# Side chains against an SMI1/KNR4 family protein: an antibody Fv worked through step by step

The residue to notice at this site is a methionine on a target helix, because both antibody chains lean on it. The target is an SMI1/KNR4 family protein from Pseudomonas, and the binder is an antibody Fv (VH plus VL). Every structure and outcome below is computed: a structure prediction model's rating of the interface stood in for any binding measurement.

Target sequence: MSRLEKLLSISGEPLALPDTLDARSRDLAGTRADELESLLLRRNGFYAFESALHVFATGATAPGSESSLQQWNAPELWRFEFPELEEAPVLFFAEDVFGVQFCLRQGQVHTFEPETGKFEYLADDLEGWAAEILADYKFLTGWPLANAWQALHGPLAQGQRLLPITGFAFGGAFAVENLRTGDAIEGMRYRGYIAQQMKGMAAGTVVKLTVS

Starting binder, VH then VL: VH: EVQLQQSGPELVQPGASVKISCKTSGYTFTNYIMHWVKQSHGKSLEWIGGIFPLKDLISYKQSFKDKATLTVDKSSSTAYMELNSLTSEDSAVYYCATDYKGYWGQGTLVTVSA VL: DILLTQSPAILSVSPGERVSFSCRASQSISYRLHWFQQRINGSPRLLIEYASTSASGIPSRFSGSGSGTDFTLTINSVESEDIADYYCQQTHEYPLTFGSGTKLEIK

Backbone model:
């Protein structure tokens, strides 16, 4: 049994009927487009690890529901807050409970941390990605905090993520007390905006230290 | 309920300084940039600068870099703007505005009398 | 600095009319254009963020569109409470800048 098959065997129900990638998603996915399409034809979007992992479905979406793959990657949704995304193709296909993204980039799978705008290599392909998830789901999905938060507050709704009150990159604790439920789109927009503002404040303007 | 409560009106003489406060509540103060905006004679809006309390980063519009000083007190969730060496051209309404959902303070009228 | 040119300076319309406000940027600002309303003696109020996303609690008659350099705020049926000045703002790069405003009057 492949690692992708193992991951699917422990994952939730499909979010949509099997469907194919649209032309733009294929262009962004590059050499991994057929591989991702094969996964979504077997299970078109799903949650796993008690909502800690979310894989986006391709195809038509219901108004006001969670984003489809193509909506999630639309230029007007949140990608515009990260101008470096316009320099090379990247397709965001999954996320952890905090909204850290898994993406297809340069023929590989990377993580993308919206608080910093940084990519980090994770795996060579989706089979490798599934192997990494299965080996270390507690870290890669955020399952321990997803489980603890939901034990106190009830199930996390679809389309919602657990967002830090104080960003993790800014010293916010990995603790239930530092988490709130929030809209996934608003979470990405905020973090991209702040990252861009910090770059603008540091790079091109008069900067004074605050009086302490 | 989100509130940005600014200090009251100031009537000052030329050459004086004034320090305007903006006390916030109802959101996480340190996570959002606080901006300051000048509105002369109720018409044009002019960005003065912004401060990011979490990282202590500040940016000023070039024309205000020697006029305004932005600070924060994180423990009281309060932002401050000090205007120095006041002249009649500094007479305006001054606003604080947070990046959190675009909330603005009520404004502080500064009048510099001859 | 990015210049935002708002036109016209004054819009005079009858209640119930559809009205559009124009904001043109001197360079592309992507979707980082926001619209504010300021009633007499009031503070600016966010109406639309990121060109087309309505702020919380804003009546559905307000909508925004555009990207790049050309942006439009629309009120599809003007009400008397909409008498105000309207400003666009860009957050694409520092310094942040505002348009000079468009005054809405009711005939």
């Amino acid at each position: 049994m492949s690692r992708l098959e193992k991951l699917l065997s422990i994952s939730g129900e499909p979010l949509a009927l099997p469907d194919t990638l649209d032309a733009r998603s294929r262009d962004l996915a590059g050499t991994r487009a057929d591989e991702l399409e094969s996964l979504l034809l077997r299970r078109n979007g799903f949650y796993a690890f008690e909502s800690a992992l979310h894989v986006f479905a391709t195809g038509a979406t219901a108004p006001g529901s969670e984003s489809s793959l193509q909506q999630w990657n639309a230029p007007e949704l949140w990608r515009f807050e990260f101008p470096e995304l316009e320099e090379a193709p990247v397709l965001f296909f999954a996320e952890d409970v905090f909204g850290v993204q898994f993406c297809l980039r340069q023929g590989q799978v990377h993580t993308f941390e919206p608080e910093t705008g940084k990519f980090e290599y994770l795996a060579d392909d989706l089979e490798g990605w599934a192997a990494e998830i299965l080996a270390d789901y507690k870290f890669l999905t955020g399952w321990p905090l997803a489980n603890a938060w939901q034990a106190l507050h009830g199930p996390l709704a679809q389309g919602q993520r657990l967002l830090p009150i104080t960003g993790f990159a800014f010293g916010g604790a990995f603790a239930v007390e530092n988490l709130r439920t929030g809209d996934a789109i608003e979470g990405m927009r905020y973090r991209g905006y702040i990252a861009q503002q910090m770059k603008g404040m540091a790079a091109g303007t008069v900067v004074k230290l605050t009086v302490s | 309920e989100v509130q940005l409560q600014q200090s009251g009106p100031e009537l000052v003489q030329p050459g004086a300084s004034v320090k305007i406060s903006c006390k916030t509540s109802g959101y996480t103060f340190t996570n959002y940039i606080m901006h300051w905006v000048k509105q002369s004679h109720g018409k044009s809006l002019e960005w003065i600068g912004g401060i990011f309390p979490l990282k202590d980063l500040i940016s000023y519009k070039q024309s205000f870099k020697d006029k305004a000083t932005l600070t924060v007190d994180k423990s009281s969730s309060t932002a401050y703007m000090e205007l120095n060496s006041l002249t009649s051209e500094d007479s305006a309404v001054y606003y604080c505005a947070t990046d959190y959902k675009g909330y603005w303070g009520q404004g502080t009228l500064v009048t510099v009398s001859a | 600095d990015i210049l935002l040119t708002q036109s016209p300076a004054i819009l005079s319309v009858s209640p119930g009319e559809r009205v559009s406000f124009s904001c043109r940027a001197s360079q592309s600002i992507s979707y980082r254009l926001h619209w504010f309303q300021q009633r007499i003696n009031g503070s600016p109020r966010l109406l639309i963020e990121y060109a087309s996303t309505s702020a919380s609690g804003i009546p559905s008659r307000f909508s925004g569109s555009g990207s790049g350099t050309d942006f439009t705020l629309t009120i599809n049926s003007v009400e008397s409470e909409d008498i105000a000045d309207y400003y666009c703002q860009q957050t694409h790069e520092y310094p942040l800048t505002f348009g000079s405003g468009t005054k809405l009057e009711i005939k």

Numbering simply runs along each chain as shown, not by an antibody scheme. The methionine is target M201. In the starting model, VH I33, F52, L57 and S59 all touched it, as did VL Y94. VH CDR-H1 also reached target I165 and Y190, while VL CDR-L1 and CDR-L2 covered target F80 and E81. The starting design was the first baseline.

Step 1. The mutation was F to V at position 52 of VH, in CDR-H2. The phenylalanine lay against target I194, M198 and M201. With valine introduced, binding to the target was predicted to weaken by a wide margin, so the baseline stayed. The model gave no trustworthy placement for V52. Valine is greasy too, but smaller and not aromatic, so it probably covered less of this hydrophobic patch.

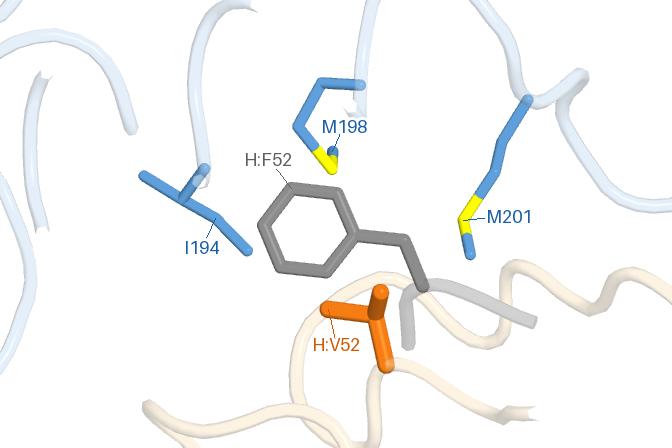
VH F52V, with the old side chain in gray, the new one in orange and target residues I194, M198 and M201 in blue. Each close-up shows one of several predicted models, with close polar atoms joined by dashes; the text goes by what most predictions agree on, which may be fewer bonds.

Step 2. Next came S to Y at position 59 of VH, near the end of CDR-H2, where the small serine sat against target M201. With tyrosine, the binder likely ranked far below the baseline, which was kept. The new side chain could not be placed with confidence. A plausible reason is bulk: a large ring had to fit where a very small side chain had been.

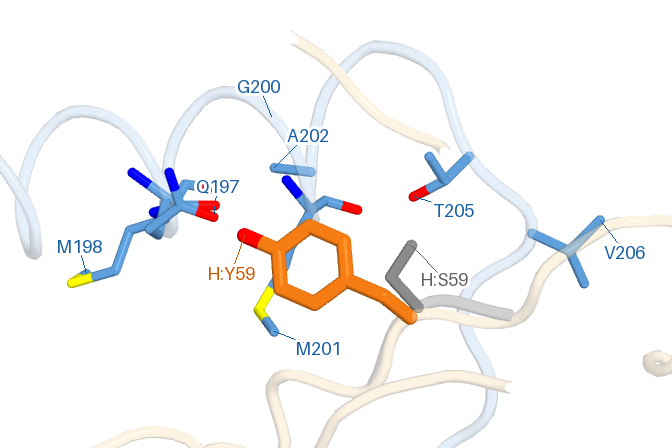
VH S59Y laid onto the earlier design's pose, near target residues M198, G200, M201 and A202.

Step 3. This mutation was F to I at position 52 of VH, the same CDR-H2 residue as in step 1, with the same contacts to target I194, M198 and M201. The isoleucine variant was predicted to lose a great deal of affinity for the target, and the baseline held. Again the model offered no reliable position for the new residue. Isoleucine is larger than valine but still lacks a ring, which suggests that aromatic surface matters here.

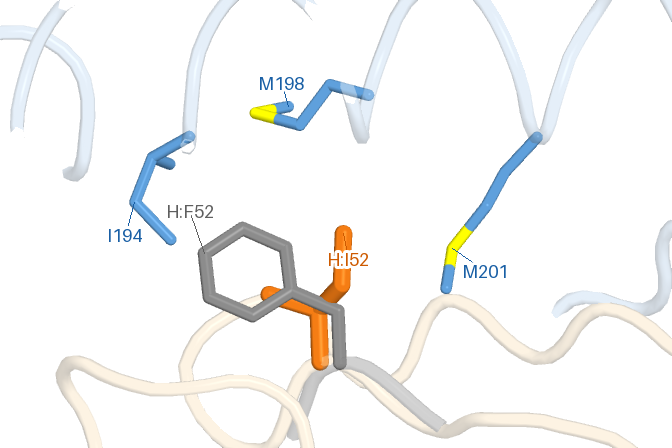
VH F52I beside target residues I194, M198 and M201.

Step 4. Two VL mutations came together: Y to A at position 31 (CDR-L1) and Y to L at position 94 (CDR-L3). Y31 covered target E76 and F80. Y94 hydrogen-bonded to target Q197 and touched G200 and M201. After the double change, the model expected a large loss in affinity relative to the baseline, which was retained. Neither new residue was placed confidently. Two aromatic rings had gone at once, so the loss can't be assigned to either position.

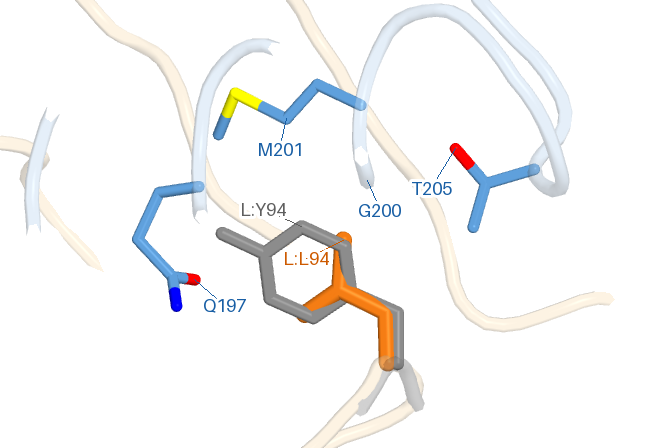
VL Y94L laid onto the earlier design's pose, with target residues Q197, G200, M201 and T205.

Step 5. The same two VL positions changed again, this time Y to S at position 31 and Y to G at position 94. The starting contacts were those of step 4: target E76 and F80 for Y31, and Q197, G200 and M201 for Y94. Edited this way, the binder was predicted to bind the target much less strongly, and the baseline stood. The model was unsure where either residue went. Both replacements are small, so lost contact surface is a reasonable guess, but the shares remain unknown.

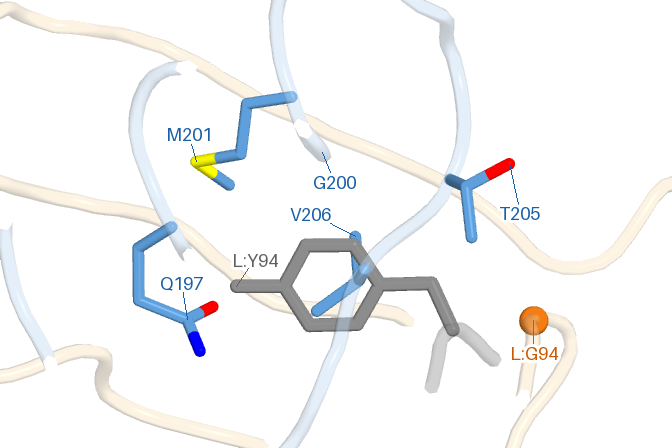
VL Y94G with target residues Q197, G200, M201, T205 and V206.

Step 6. Position 59 of VH came up again, now S to F. As before, the CDR-H2 serine touched target M201. For the phenylalanine variant, predicted binding to the target deteriorated badly, leaving the baseline unchanged. No dependable pose emerged for F59. Phenylalanine lacks tyrosine's hydroxyl, yet both had large predicted losses, so size is a likelier problem than polarity.

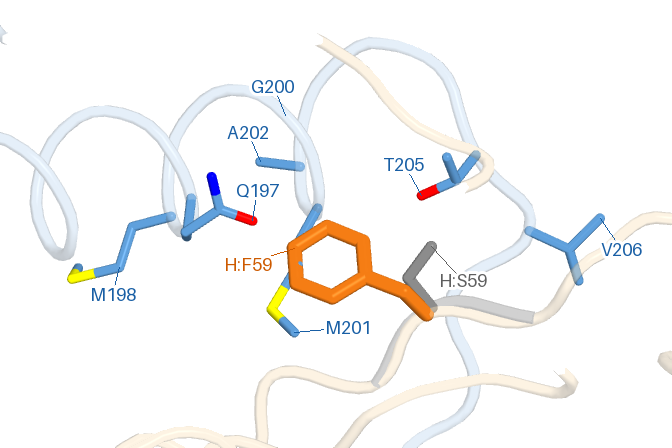
VH S59F laid onto the earlier design's pose, near target residues M198, G200, M201 and A202.

Step 7. In CDR-H3, the mutation was D to P at position 99 of VH. The aspartate made a hydrogen bond to target Y193 and rested against it. With proline introduced, binding was predicted to weaken greatly, and the baseline was kept. The model could not settle P99. Proline's side chain cannot hydrogen-bond, so losing the polar link to Y193 probably contributed.

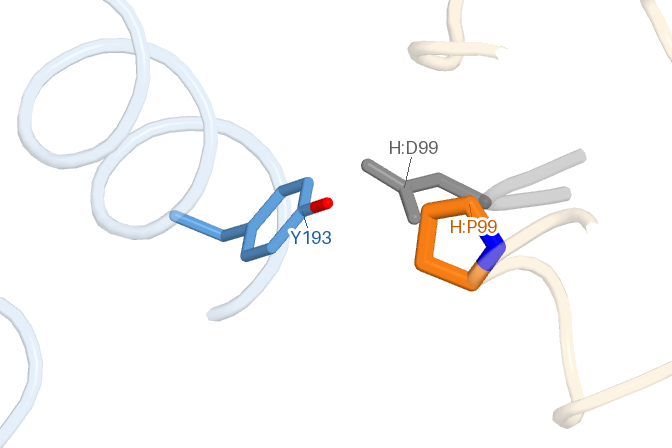
VH D99P beside target residue Y193.

Step 8. Position 31 of VL was changed alone, Y to R. This CDR-L1 tyrosine covered target E76 and F80. With arginine, the binder likely ranked below the baseline, a clear drop though not among the largest, and the baseline remained. R31 had no confident placement. Arginine could in principle suit the acidic E76, but it has no aromatic ring to set against F80, which may be what cost it.

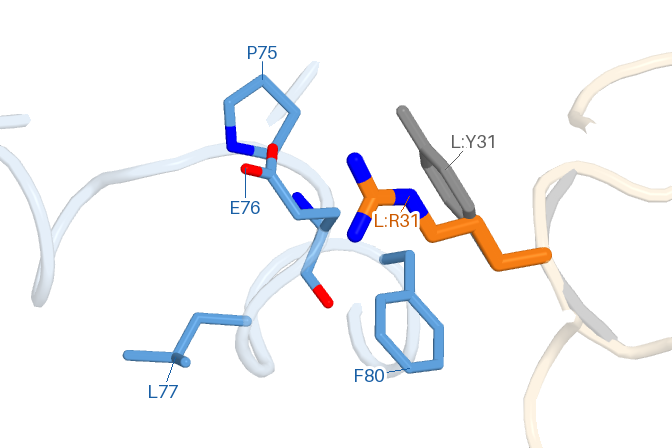
VL Y31R laid onto the earlier design's pose, with target residues P75, E76, L77 and F80.

Step 9. Two VL neighbors changed together: R to L at position 32 (CDR-L1) and Y to M at position 50 (CDR-L2). R32 hydrogen-bonded to the backbone of target F80, touched its side chain and formed a salt bridge with E81. Y50 touched F80 and R189 and hydrogen-bonded to E81. The double variant was predicted to lose much of its affinity for the target, so the baseline stayed. Neither residue was placed reliably. Neither leucine nor methionine can replace those polar links to E81, but the pair doesn't show which loss mattered more.

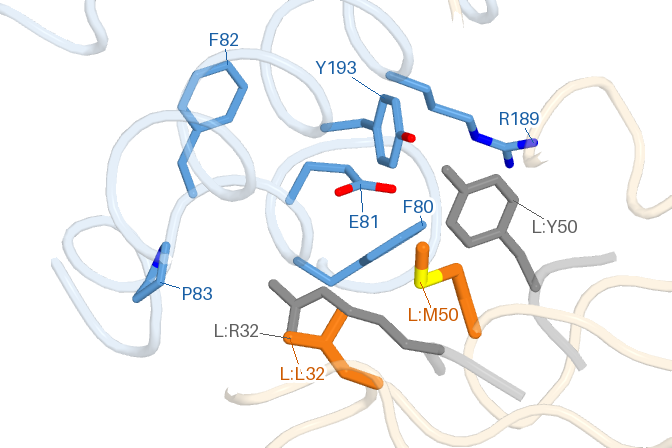
VL R32L and Y50M with target residues including F80, E81 and R189.

Step 10. The mutation was T to S at position 28 of VH, in CDR-H1, where the threonine rested against target I165. After this change, the model expected a gain in affinity over the baseline, and S28 was carried forward. Serine made only marginal contact with I165. The contacts therefore don't explain the gain.

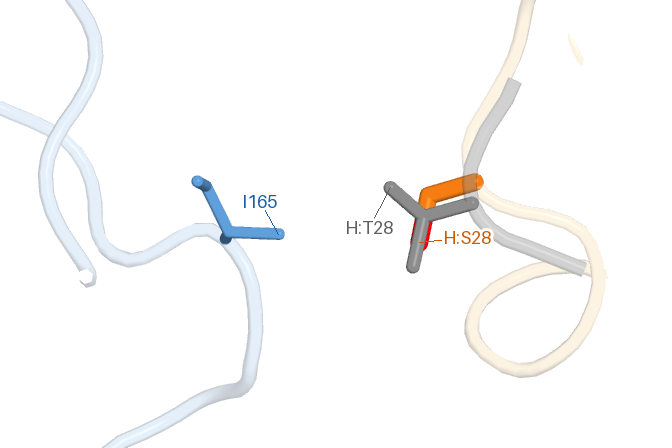
VH T28S beside target residue I165.

Step 11. Two mutations were made on the S28 baseline: N to M at position 31 of VH (CDR-H1) and Y to L at position 94 of VL (CDR-L3). N31 hydrogen-bonded through its side chain to the backbone of target I165, and through its own backbone to Y190. Y94 hydrogen-bonded to Q197 and touched it and M201. Edited this way, the binder was predicted to bind the target more strongly, and both mutations were kept. M31 now covered target T166 and F170 and retained the backbone bond to Y190, while L94 sat against G200 and M201. Elsewhere, VH L57 reached A202 and VH K101 formed a salt bridge with E186. Added hydrophobic contact may have helped, though the pair doesn't separate the two contributions.

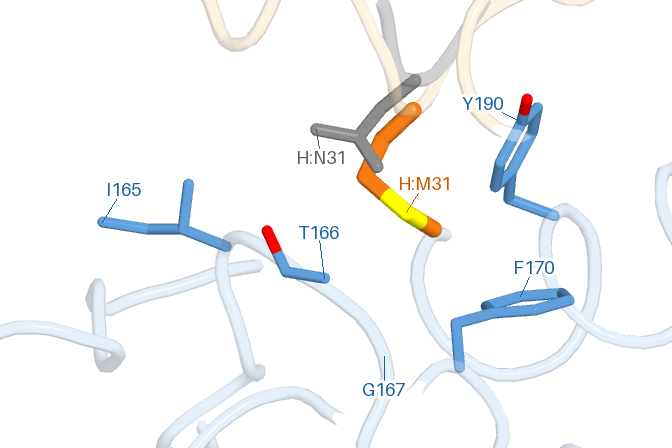
VH N31M with target residues I165, T166, F170 and Y190.

Step 12. In CDR-L1 of VL, Y to G at position 31 was combined with R to Q at position 32. Y31 covered target E76 and F80; R32 held F80 and its backbone, plus the salt bridge to E81. For this variant, predicted binding to the target deteriorated sharply, and the baseline was unchanged. G31 had no lasting target contact. Q32 still touched F80 and hydrogen-bonded to E81, but being neutral it could not form a salt bridge. VH F52 and VL L94 also shifted off M201. Losing both the ring and the charge probably hurt, in unknown proportions.

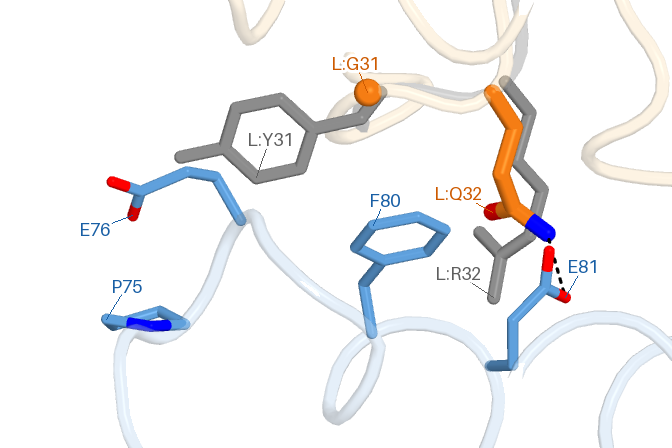
VL Y31G and R32Q with target residues P75, E76, F80 and E81.

Step 13. Position 31 of VL changed alone once more, Y to T, with the tyrosine again covering target E76 and F80. With threonine introduced, binding was predicted to weaken by a large amount, so the baseline held. The model found no firm position for T31. Threonine keeps a hydroxyl but not the ring, which again points to the aromatic surface.

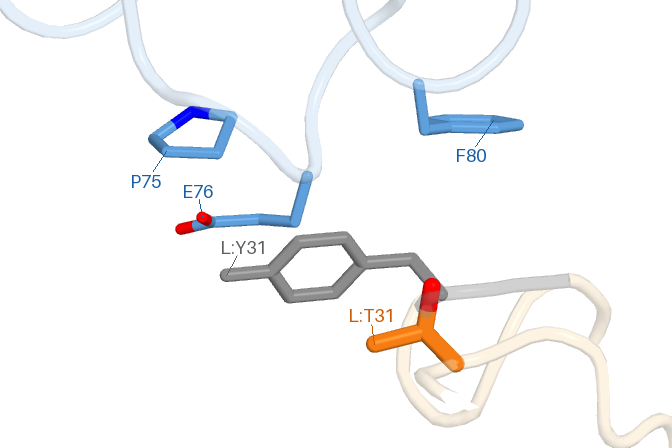
VL Y31T with target residues P75, E76 and F80.

Step 14. The mutation was L to A at position 54 of VH, in CDR-H2, where the leucine lay against target F170. With alanine, the binder likely ranked above the baseline, and A54 was carried forward. Alanine still touched F170, and VH F52 now reached F170 as well. The smaller side chain may have left room for that aromatic contact.

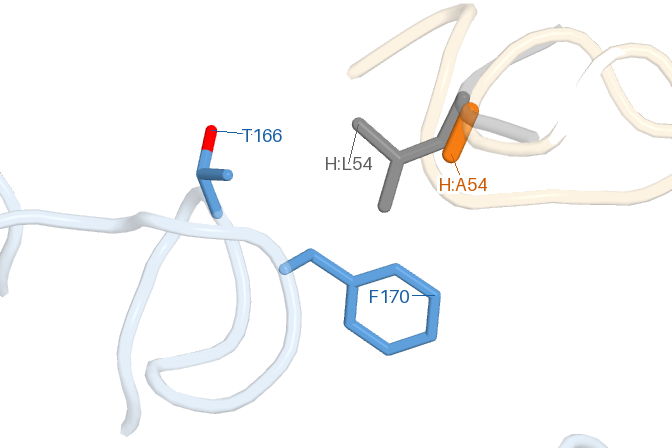
VH L54A with target residues T166 and F170.

Step 15. Position 32 of VL came up alone, R to K. The CDR-L1 arginine had its hydrogen bond to the backbone of target F80, contact with the F80 side chain and the salt bridge to E81. The lysine variant was predicted to keep about the same affinity as the baseline, and R32 was retained. K32 preserved the F80 contact and the salt bridge but not the backbone hydrogen bond. The shared positive charge probably explains the near tie.

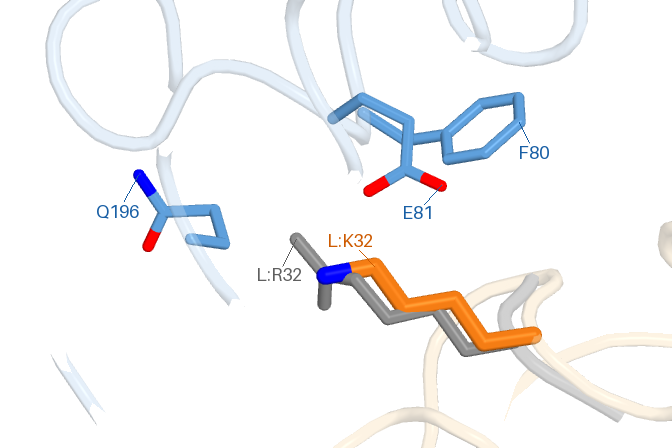
VL R32K with target residues F80, E81 and Q196.

Step 16. Two CDR-H1 positions in VH went back to their starting residues: S to T at position 28 and M to N at position 31. S28 made only marginal contact with target I165, while M31 covered T166 and F170 and held Y190 through its backbone. After the double reversal, the model expected a large loss in affinity relative to the baseline, which stayed in place. T28 regained I165, and N31 regained its bond to the I165 backbone and kept the one to Y190. Losing M31's hydrophobic contacts is the likeliest cause, but the pair leaves that unproven.

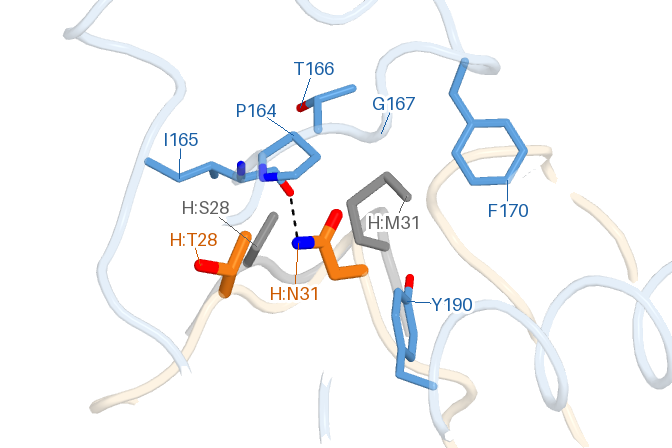
VH S28T and M31N with target residues I165, T166, F170 and Y190.

The overall best was therefore the baseline from step 14, carrying T28S, N31M and L54A in VH and Y94L in VL. It was predicted to bind far better than the starting design, with a confidently modelled interface.

Final binder, VH then VL: VH: EVQLQQSGPELVQPGASVKISCKTSGYSFTMYIMHWVKQSHGKSLEWIGGIFPAKDLISYKQSFKDKATLTVDKSSSTAYMELNSLTSEDSAVYYCATDYKGYWGQGTLVTVSA VL: DILLTQSPAILSVSPGERVSFSCRASQSISYRLHWFQQRINGSPRLLIEYASTSASGIPSRFSGSGSGTDFTLTINSVESEDIADYYCQQTHELPLTFGSGTKLEIK

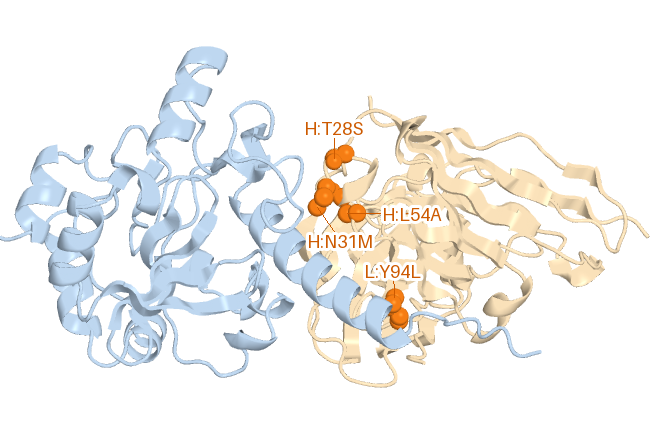
The whole final complex, with the target in pale blue, the binder in pale orange and the side chains that differ from the start as orange spheres.

What does this target want from a binder? On the VH side, the predictions favor a hydrophobic surface over target F170, I194, M198 and M201. Position 52 wants phenylalanine; valine and isoleucine both fell well short. Position 59 should stay small, since both aromatic replacements had large predicted losses. Alanine suits position 54. Methionine at 31 looks favorable over T166 and F170, although it was never tested alone. Serine at 28 was favored by itself, for reasons the contacts don't show. Aspartate at 99 is worth keeping for Y193, with only proline tried against it.

On the VL side, position 31 wants an aromatic residue over target F80 and E76: arginine and threonine each fell short alone. Position 32 wants a positive charge facing E81, and arginine and lysine looked interchangeable. Tyrosine at 50 is the cautious choice, as it changed only alongside 32. Leucine at 94 works in the final setting, but its separate effect is unknown. The things to avoid are bulk at VH 59, a lost ring at VH 52 or VL 31, and giving up the positive charge beside E81.